Student: The target is a DUF2218 domain-containing protein from Roseicella: MPAPQSQGAQDQGAPNQEASAEARVPTAMAGRYLTQLCKHFGHRVPTGIEDGRGWIAFQGGGCTLETDGDSLVMRIAAEDAASLARLEEVAASHLQRFAFRETLQIAWQPVG

The starting design is a 79-residue minibinder: SLFKGGILSESEAIAAMIDFVYYVKYSLLEIKKSNDKEEAREFVEYHRKQLAKDVPGHEHLVRKFDEKAKELLKEIMGL

Predicted starting complex, target first:
């Protein structure tokens, strides 16, 4: 059974209780929402946007964002399942707030 | 993350108001790219309502948000 891979540095080699999830959100505004999310959270935590990909260094885990056609893909890798659930809600609620003119379908799927 | 239940302290409510100002700032910068002034006004009003719901008892902060949002609409959208 291959070990699960987390995004970012895998240099520690012993991720215990780590949990990861992905949400693929159909929207024609994916690039705009990616920018809004990363810039907004940048007043609280480290963030960046490079080559059309975004990242947010939340406490308790990290989130990456990218566009894939007409979808926003968000991936969270968190320290544990409780942190994952919390960060899923933080990311989804903020995304829905930016998307004030549309109803987004945000569904998190476990990864690995 | 959003705080559930209860009345926020003054410092928590200030942090919430500042957070909403950043929602507006970075959304208006994106809305400016299409110069959609109606969307800009609607976005501000939507978030004013959300802030008001989040900070009951701190109506002075909703007024402060209004001042900041007016400045941002002028600076970013020319309104």
């Amino acid at each position: 059974m291959p070990a699960p891979q987390s995004q970012g540095a895998q240099d520690q080699g012993a991720p215990n209780q780590e949990a990861s999830a992905e949400a693929r959100v159909p929207t024609a505004m994916a690039g705009r929402y990616l920018t809004q999310l990363c810039k907004h959270f940048g007043h609280r935590v480290p963030t960046g946007i490079e080559d059309g990909r975004g990242w947010i260094a939340f406490q308790g885990g990290g989130c990456t964002l990218e566009t894939d056609g007409d979808s926003l893909v968000m991936r969270i890798a968190a320290e544990d399942a409780a942190s994952l659930a919390r960060l899923e809600e933080v990311a989804a609620s903020h995304l829905q707030r930016f998307a004030f003119r549309e109803t987004l379908q945000i569904a998190w799927q476990p990864v690995g | 993350s959003l705080f559930k239940g209860g009345i926020l302290s003054e410092s928590e409510a200030i942090a919430a108001m500042i957070d909403f100002v950043y929602y507006v700032k970075y959304s208006l910068l994106e809305i400016k790219k299409s110069n959609d002034k109606e969307e800009a006004r609607e976005f501000v009003e939507y978030h004013r309502k959300q802030l008001a719901k989040d900070v009951p008892g701190h109506e002075h902060l909703v007024r402060k948000f209004d001042e900041k949002a007016k400045e941002l609409l002028k600076e970013i959208m020319g309104l």

How does it sit?

Tutor: Two binder helices meet the target. On the first, Asp19, Tyr23 and their neighbours face the target's His40, His43, His94 and Arg97. On the second, Glu39, Glu42, Phe43 and Tyr46 gather around the target's Phe100 and Arg101. Every complex here is a model, and every outcome is predicted from it, not measured.

Student: What does the swap F20H do? The binder's Phe20 rests against the target's Arg97.

Tutor: Predicted binding is weaker. His20 makes no lasting contact, and the binder's His47 stops leaning on Arg97. A smaller, more polar ring probably supports that arginine less well.

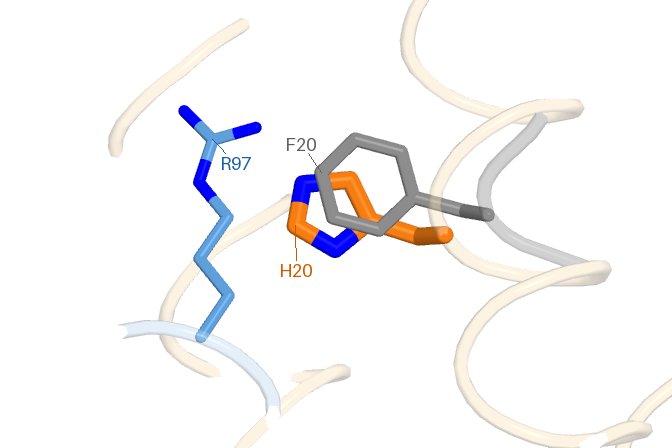
F20H beside the target's Arg97, with the old side chain gray, the new one orange and target residues blue. Throughout, dashed lines are the polar contacts of just the one model drawn; the discussion ignores those that don't recur across predictions.

Student: And F43Y, where the second helix lies against the target's Phe98 and Phe100?

Tutor: It ranks worse. Tyr43 keeps those contacts and adds a hydrogen bond to Phe98's backbone. Perhaps burying a hydroxyl among aromatic rings costs more than the bond repays.

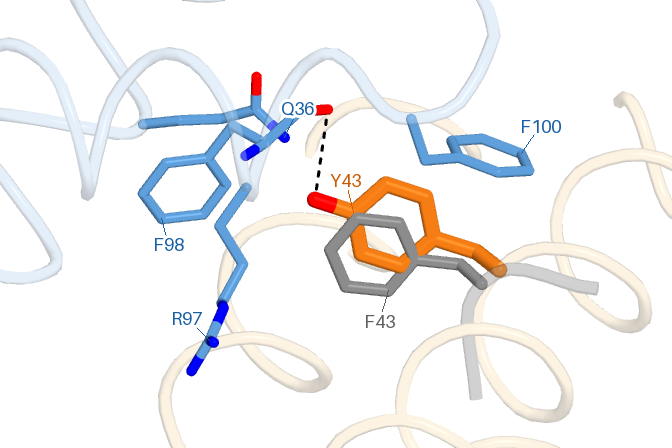
F43Y with the target's Gln36, Arg97, Phe98 and Phe100.

Student: Tyr26, on the first helix, leans on the target's Lys39. What about Y26H?

Tutor: That is predicted to impair binding. His26 touches Lys39 and also the target's His40, but the binder's Asp36 loses its salt bridge to Arg101, and His47 its packing against Arg97. The local contacts don't explain the decline.

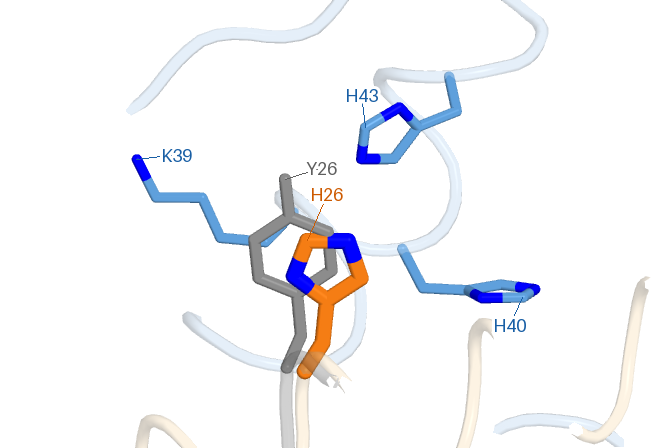
Y26H with the target's Lys39, His40 and His43.

Student: The binder's His47 lies against Arg97 and hydrogen-bonds to its backbone. How does H47P fare?

Tutor: Far worse, and the model cannot place the binder reliably. Proline lacks a backbone NH and a polar side chain, so it likely distorts the second helix while forfeiting that bond.

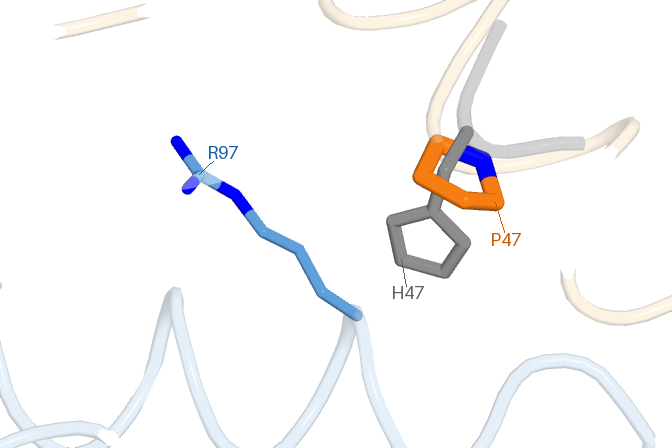
H47P beside the target's Arg97.

Student: Y23T changes a residue that touches the target's His40, His94, Arg97 and Phe98, with a hydrogen bond to His94. What happens?

Tutor: Predicted binding is stronger, so this variant becomes the parent, the design that further swaps build on. Thr23 hydrogen-bonds to Arg97 and, through its backbone, to His40, still touching Arg97 and Phe98. The binder's Asp19 gains a hydrogen bond to His94 and a salt bridge to Arg97, though Asp54 loses its bridge and Phe43 leaves Phe98. Removing the ring seems to open room for Asp19.

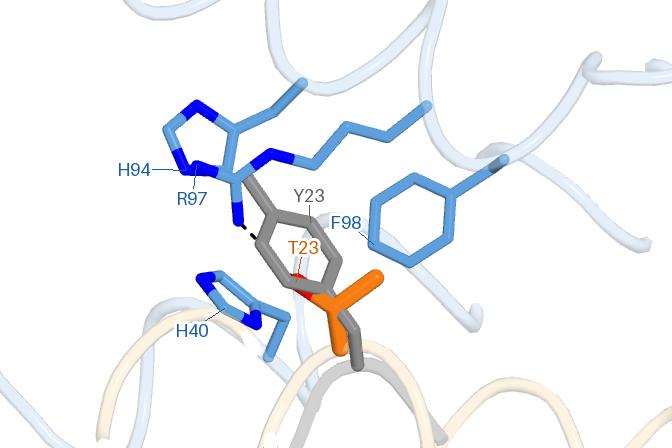
Y23T with the target's His40, His94, Arg97 and Phe98.

Student: The binder's Glu39 pairs with the target's Arg32 and Arg101 and nestles against Phe100. What about E39Y?

Tutor: Predicted binding is much weaker. Tyr39 lies against Phe100 and Arg101, and Phe43 regains Phe98, but the salt bridges from position 39 vanish. A neutral ring apparently cannot replace a negative charge between arginines.

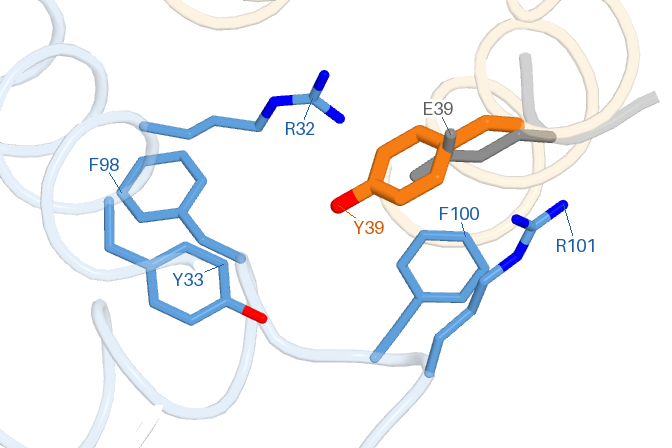
E39Y with the target's Arg32, Tyr33, Phe98, Phe100 and Arg101.

Student: And Y46M, where the second helix touches the target's Phe100?

Tutor: The variant ranks worse. Met46 still reaches Phe100, so the contacts alone don't say why. A flat, rigid ring may fit better than a flexible chain.

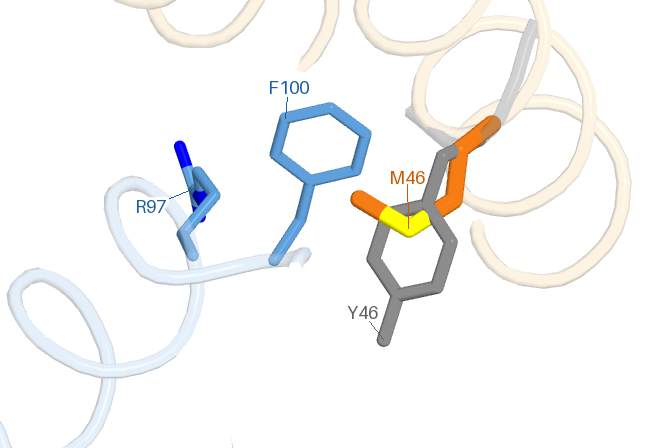
Y46M with the target's Arg97 and Phe100.

Student: Asp19 now hydrogen-bonds to the target's His40 and His94 and pairs with Arg44 and Arg97. What does D19E do?

Tutor: It is predicted to weaken binding greatly. Glu19 keeps those histidines and Arg44 but loses Arg97, while the binder's Thr23 loses Arg97 and its backbone bond to His40. Phe43 regains Phe98. The charge is unchanged, so the extra methylene probably upsets a closely spaced network.

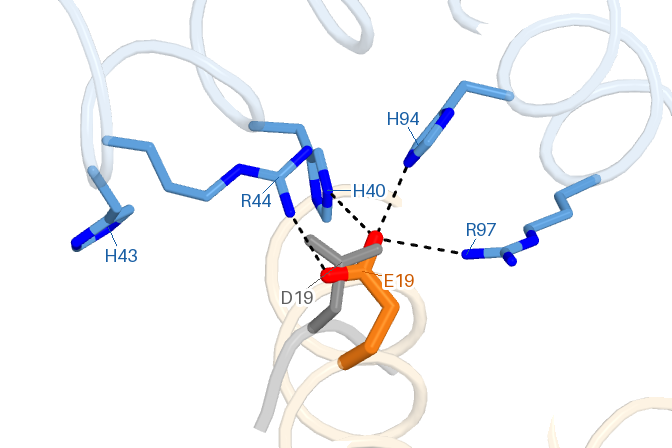
D19E with the target's His40, His43, Arg44, His94 and Arg97.

Student: What about F20Y, S27G and V55I together? Phe20 rests on Arg97, Ser27 hydrogen-bonds to the target's Gln36, and Val55, in a loop, has no regular partner.

Tutor: This ranks better, and all three swaps enter the parent. Tyr20 stays on Arg97, Gly27 only grazes Gln36 and Phe98, and Ile55 remains unengaged. Thr23 adds a hydrogen bond to His40 and Phe43 regains Phe98, while the binder's Glu30 loses the target's Thr35, and Asp36 its bridge to Arg101. The helix may settle closer, but no single swap can take the credit.

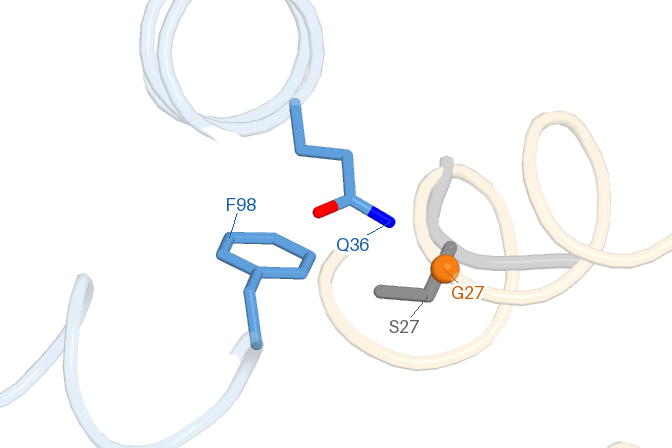
S27G with the target's Gln36 and Phe98.

Student: Thr23 bonds to His40 and Arg97 and touches Phe98. How does T23Y fare in this parent?

Tutor: Predicted binding is far weaker. Tyr23 recovers its broad packing and its hydrogen bond to His94, and Glu30 regains Thr35. But position 23 no longer bonds to Arg97, and Asp19 loses His94. The ring appears to compete with Asp19.

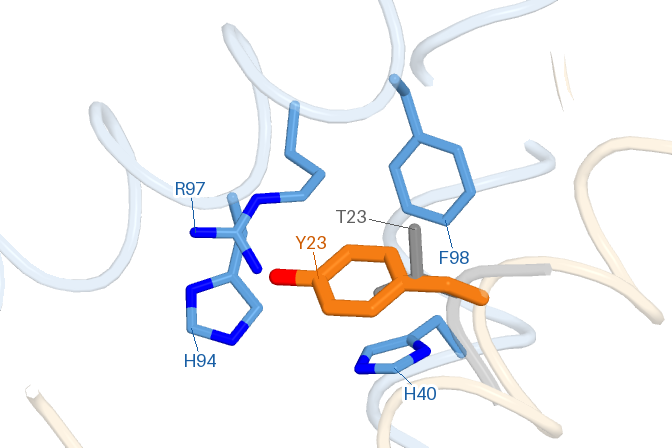
T23Y with the target's His40, His94, Arg97 and Phe98.

Student: Consider E30S, D36S and Y46G. Glu30 lies against the target's Arg32 and Gln36, the loop residue Asp36 brushes Arg101, and Tyr46 meets Phe100.

Tutor: Together they are predicted to impair binding severely. Ser30 hydrogen-bonds to Arg32, but Ser36 and Gly46 have no lasting partners, and Thr23 loses a bond to His40. Uncovering Phe100 and removing acids near arginines could each contribute.

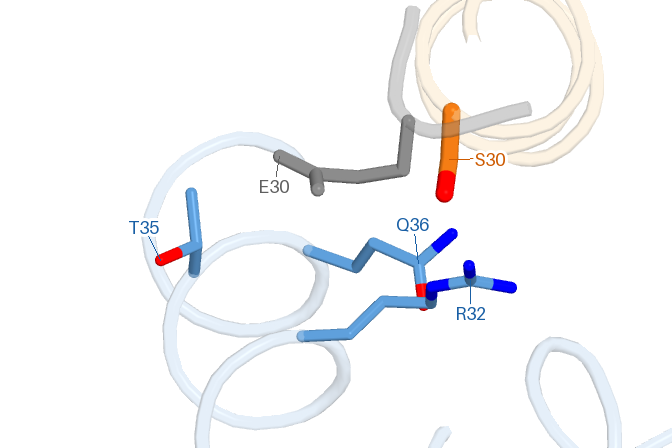
E30S with the target's Arg32, Thr35 and Gln36.

Student: What about D19E, E38Q and E39Q? Asp19 holds its network, now including the target's His43, Glu38 skims Arg101, and Glu39 bridges Arg32 and Arg101.

Tutor: They rank far worse, with no trustworthy placement of the binder. D19E is already costly alone, and neutralising Glu39 plausibly adds to that, but their shares cannot be separated.

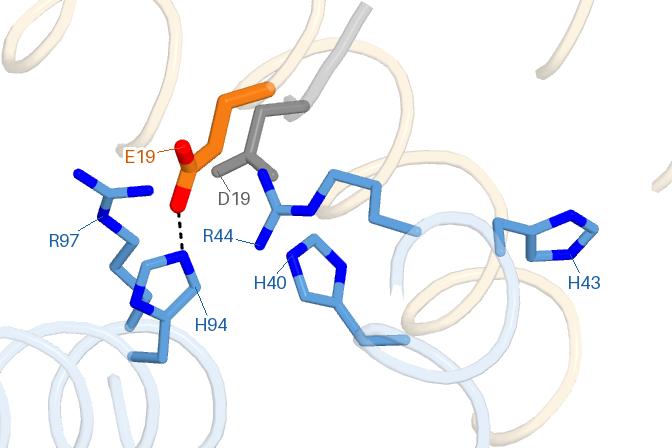
D19E with the target's His40, His43, Arg44, His94 and Arg97.

Student: And H47Q? His47 still touches Arg97 and bonds to its backbone.

Tutor: That swap is predicted to strengthen binding and joins the parent. Gln47 keeps the backbone hydrogen bond without the packing. Its flexible amide may reach a better bonding angle, though the contacts don't establish that.

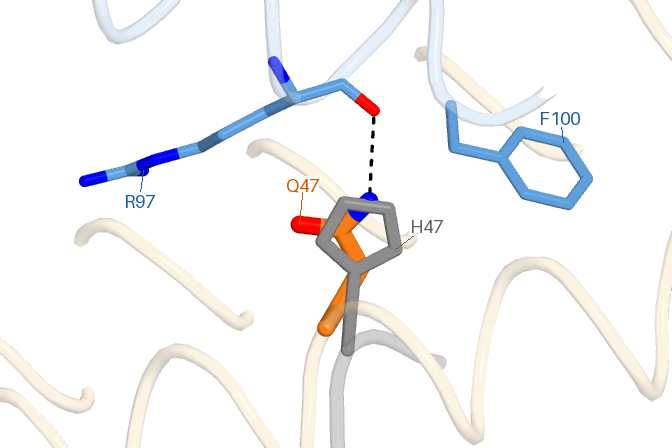
H47Q with the target's Arg97 and Phe100.

Student: Take T23Y, E38Q and E42I. Thr23 bonds to His40 and Arg97, Glu38 grazes Arg101, and Glu42 touches Phe100 and pairs with Arg101.

Tutor: Predicted binding drops sharply. Tyr23 bonds to His94 instead, Gln38 has no partner, and Ile42 keeps only Phe100. Asp19 loses its bridge to Arg97, although the binder's Tyr20 gains a hydrogen bond to that arginine and Gln50 settles against it. Tyr23 is a likely contributor, given its effect alone.

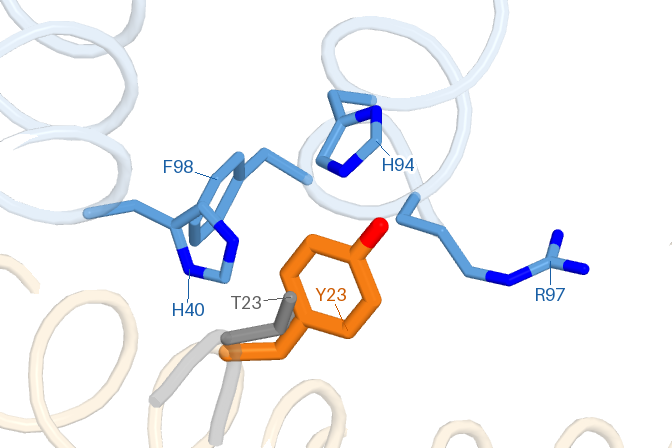
T23Y with the target's His40, His94, Arg97 and Phe98.

Student: What does D19W do, where aspartate links the target's His40, His43, His94, Arg44 and Arg97?

Tutor: It ranks much worse. Trp19 lies against His40, Phe41, Arg44 and His94 and hydrogen-bonds to His40 and His94, and the binder's Gly27 gains a backbone bond to Gln36. But position 19 loses its salt bridges, and Thr23 loses Arg97. Bulk seems a poor substitute for a compact charge.

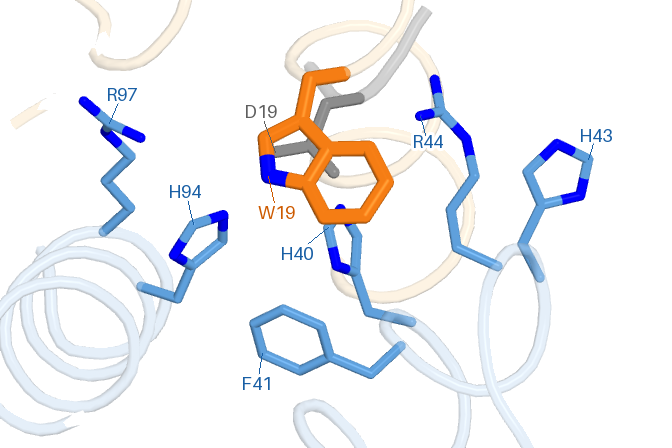
D19W with the target's His40, Phe41, His43, Arg44, His94 and Arg97.

Student: Y26N, E30D and I31P all fall on the first helix. Tyr26 touches the target's Lys39 and His40, Glu30 touches Arg32, Thr35 and Gln36, and Ile31 brushes Arg32. The result?

Tutor: Predicted binding is far weaker, and the binder's position becomes uncertain. Proline could disrupt the helix, and the shorter side chains could lose their reach, but none is isolated here.

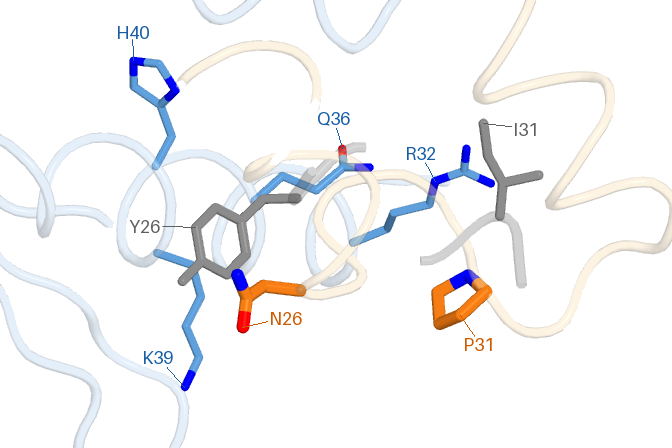
Y26N and I31P, with the variant laid onto the parent's pose, beside the target's Arg32, Gln36, Lys39 and His40.

Student: How about E42D alone, at the acid touching Phe100 and pairing with Arg101?

Tutor: It ranks about the same, so the parent keeps Glu42. Asp42 preserves those contacts, though the binder's Glu39 loses its bridge to Arg101. This position seems to tolerate either length of acid.

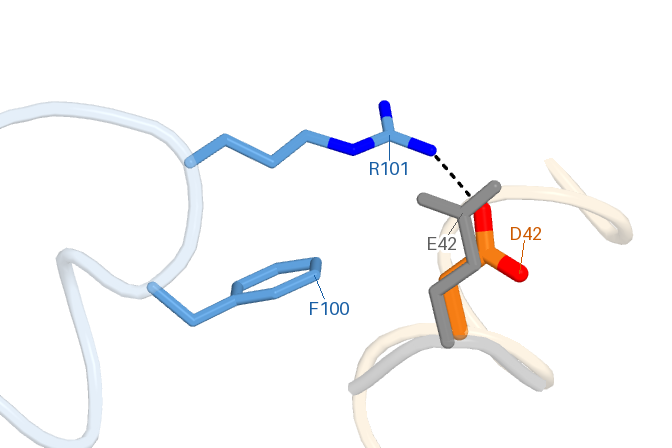
E42D with the target's Phe100 and Arg101.

Student: And D19E with I31L and Y46L? Asp19 sits among the histidines and arginines, Ile31 skims Arg32, and Tyr46 meets Phe100.

Tutor: The combination is predicted to impair binding heavily. Leu31 and Leu46 touch Phe100. Glu19 keeps the histidines and Arg44 but again misses Arg97, and Thr23 loses hydrogen bonds to His40 and Arg97. That resembles D19E alone, though the leucines may contribute.

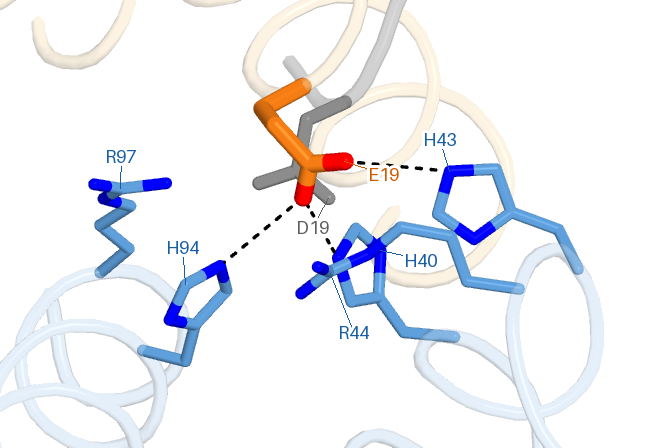
D19E with the target's His40, His43, Arg44, His94 and Arg97.

Student: Tyr20 rests against Arg97. What does Y20F do?

Tutor: Predicted binding is essentially unchanged, and Tyr20 stays. Phe20 makes the same contact, so the hydroxyl looks dispensable. That hints that the earlier triple swap owes its gain to S27G, V55I or both.

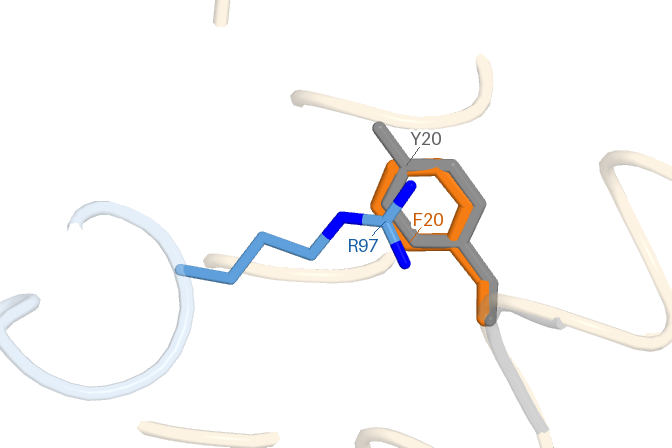
Y20F beside the target's Arg97.

Student: Which design is best overall?

Tutor: The one carrying F20Y, Y23T, S27G, H47Q and V55I. It ranks far better than the start, and its interface is modelled with confidence.

Its sequence is: SLFKGGILSESEAIAAMIDYVYTVKYGLLEIKKSNDKEEAREFVEYQRKQLAKDIPGHEHLVRKFDEKAKELLKEIMGL

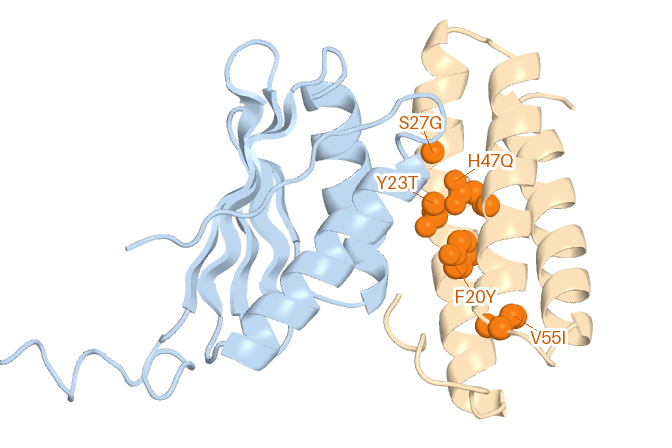
The whole final complex, with the target pale blue, the binder pale orange and side chains that differ from the start as orange spheres.

Student: So what does this target want from a binder?

Tutor: The predictions favor precisely placed acids flanked by aromatic rings. On the binder's first helix, they favor Asp19 among the target's His40, His43, His94, Arg44 and Arg97, with a small, polar Thr23 leaving it room. Position 20 takes Phe or Tyr against Arg97, and Tyr26 suits Lys39 and His40. Glu30 lies along Arg32, Thr35 and Gln36, though it is never changed alone.

On the second helix, they favor Glu39 between the target's Arg32 and Arg101, either acid at 42, Phe43 and Tyr46 against Phe100, and Gln47 bonding to Arg97's backbone.

They disfavor a longer or bulkier residue at 19, tyrosine at 23, 39 or 43, histidine at 20 or 26, methionine at 46, and proline within these helices. In these models, added contacts rarely compensate for disturbing the network around Asp19 and the target's Arg97.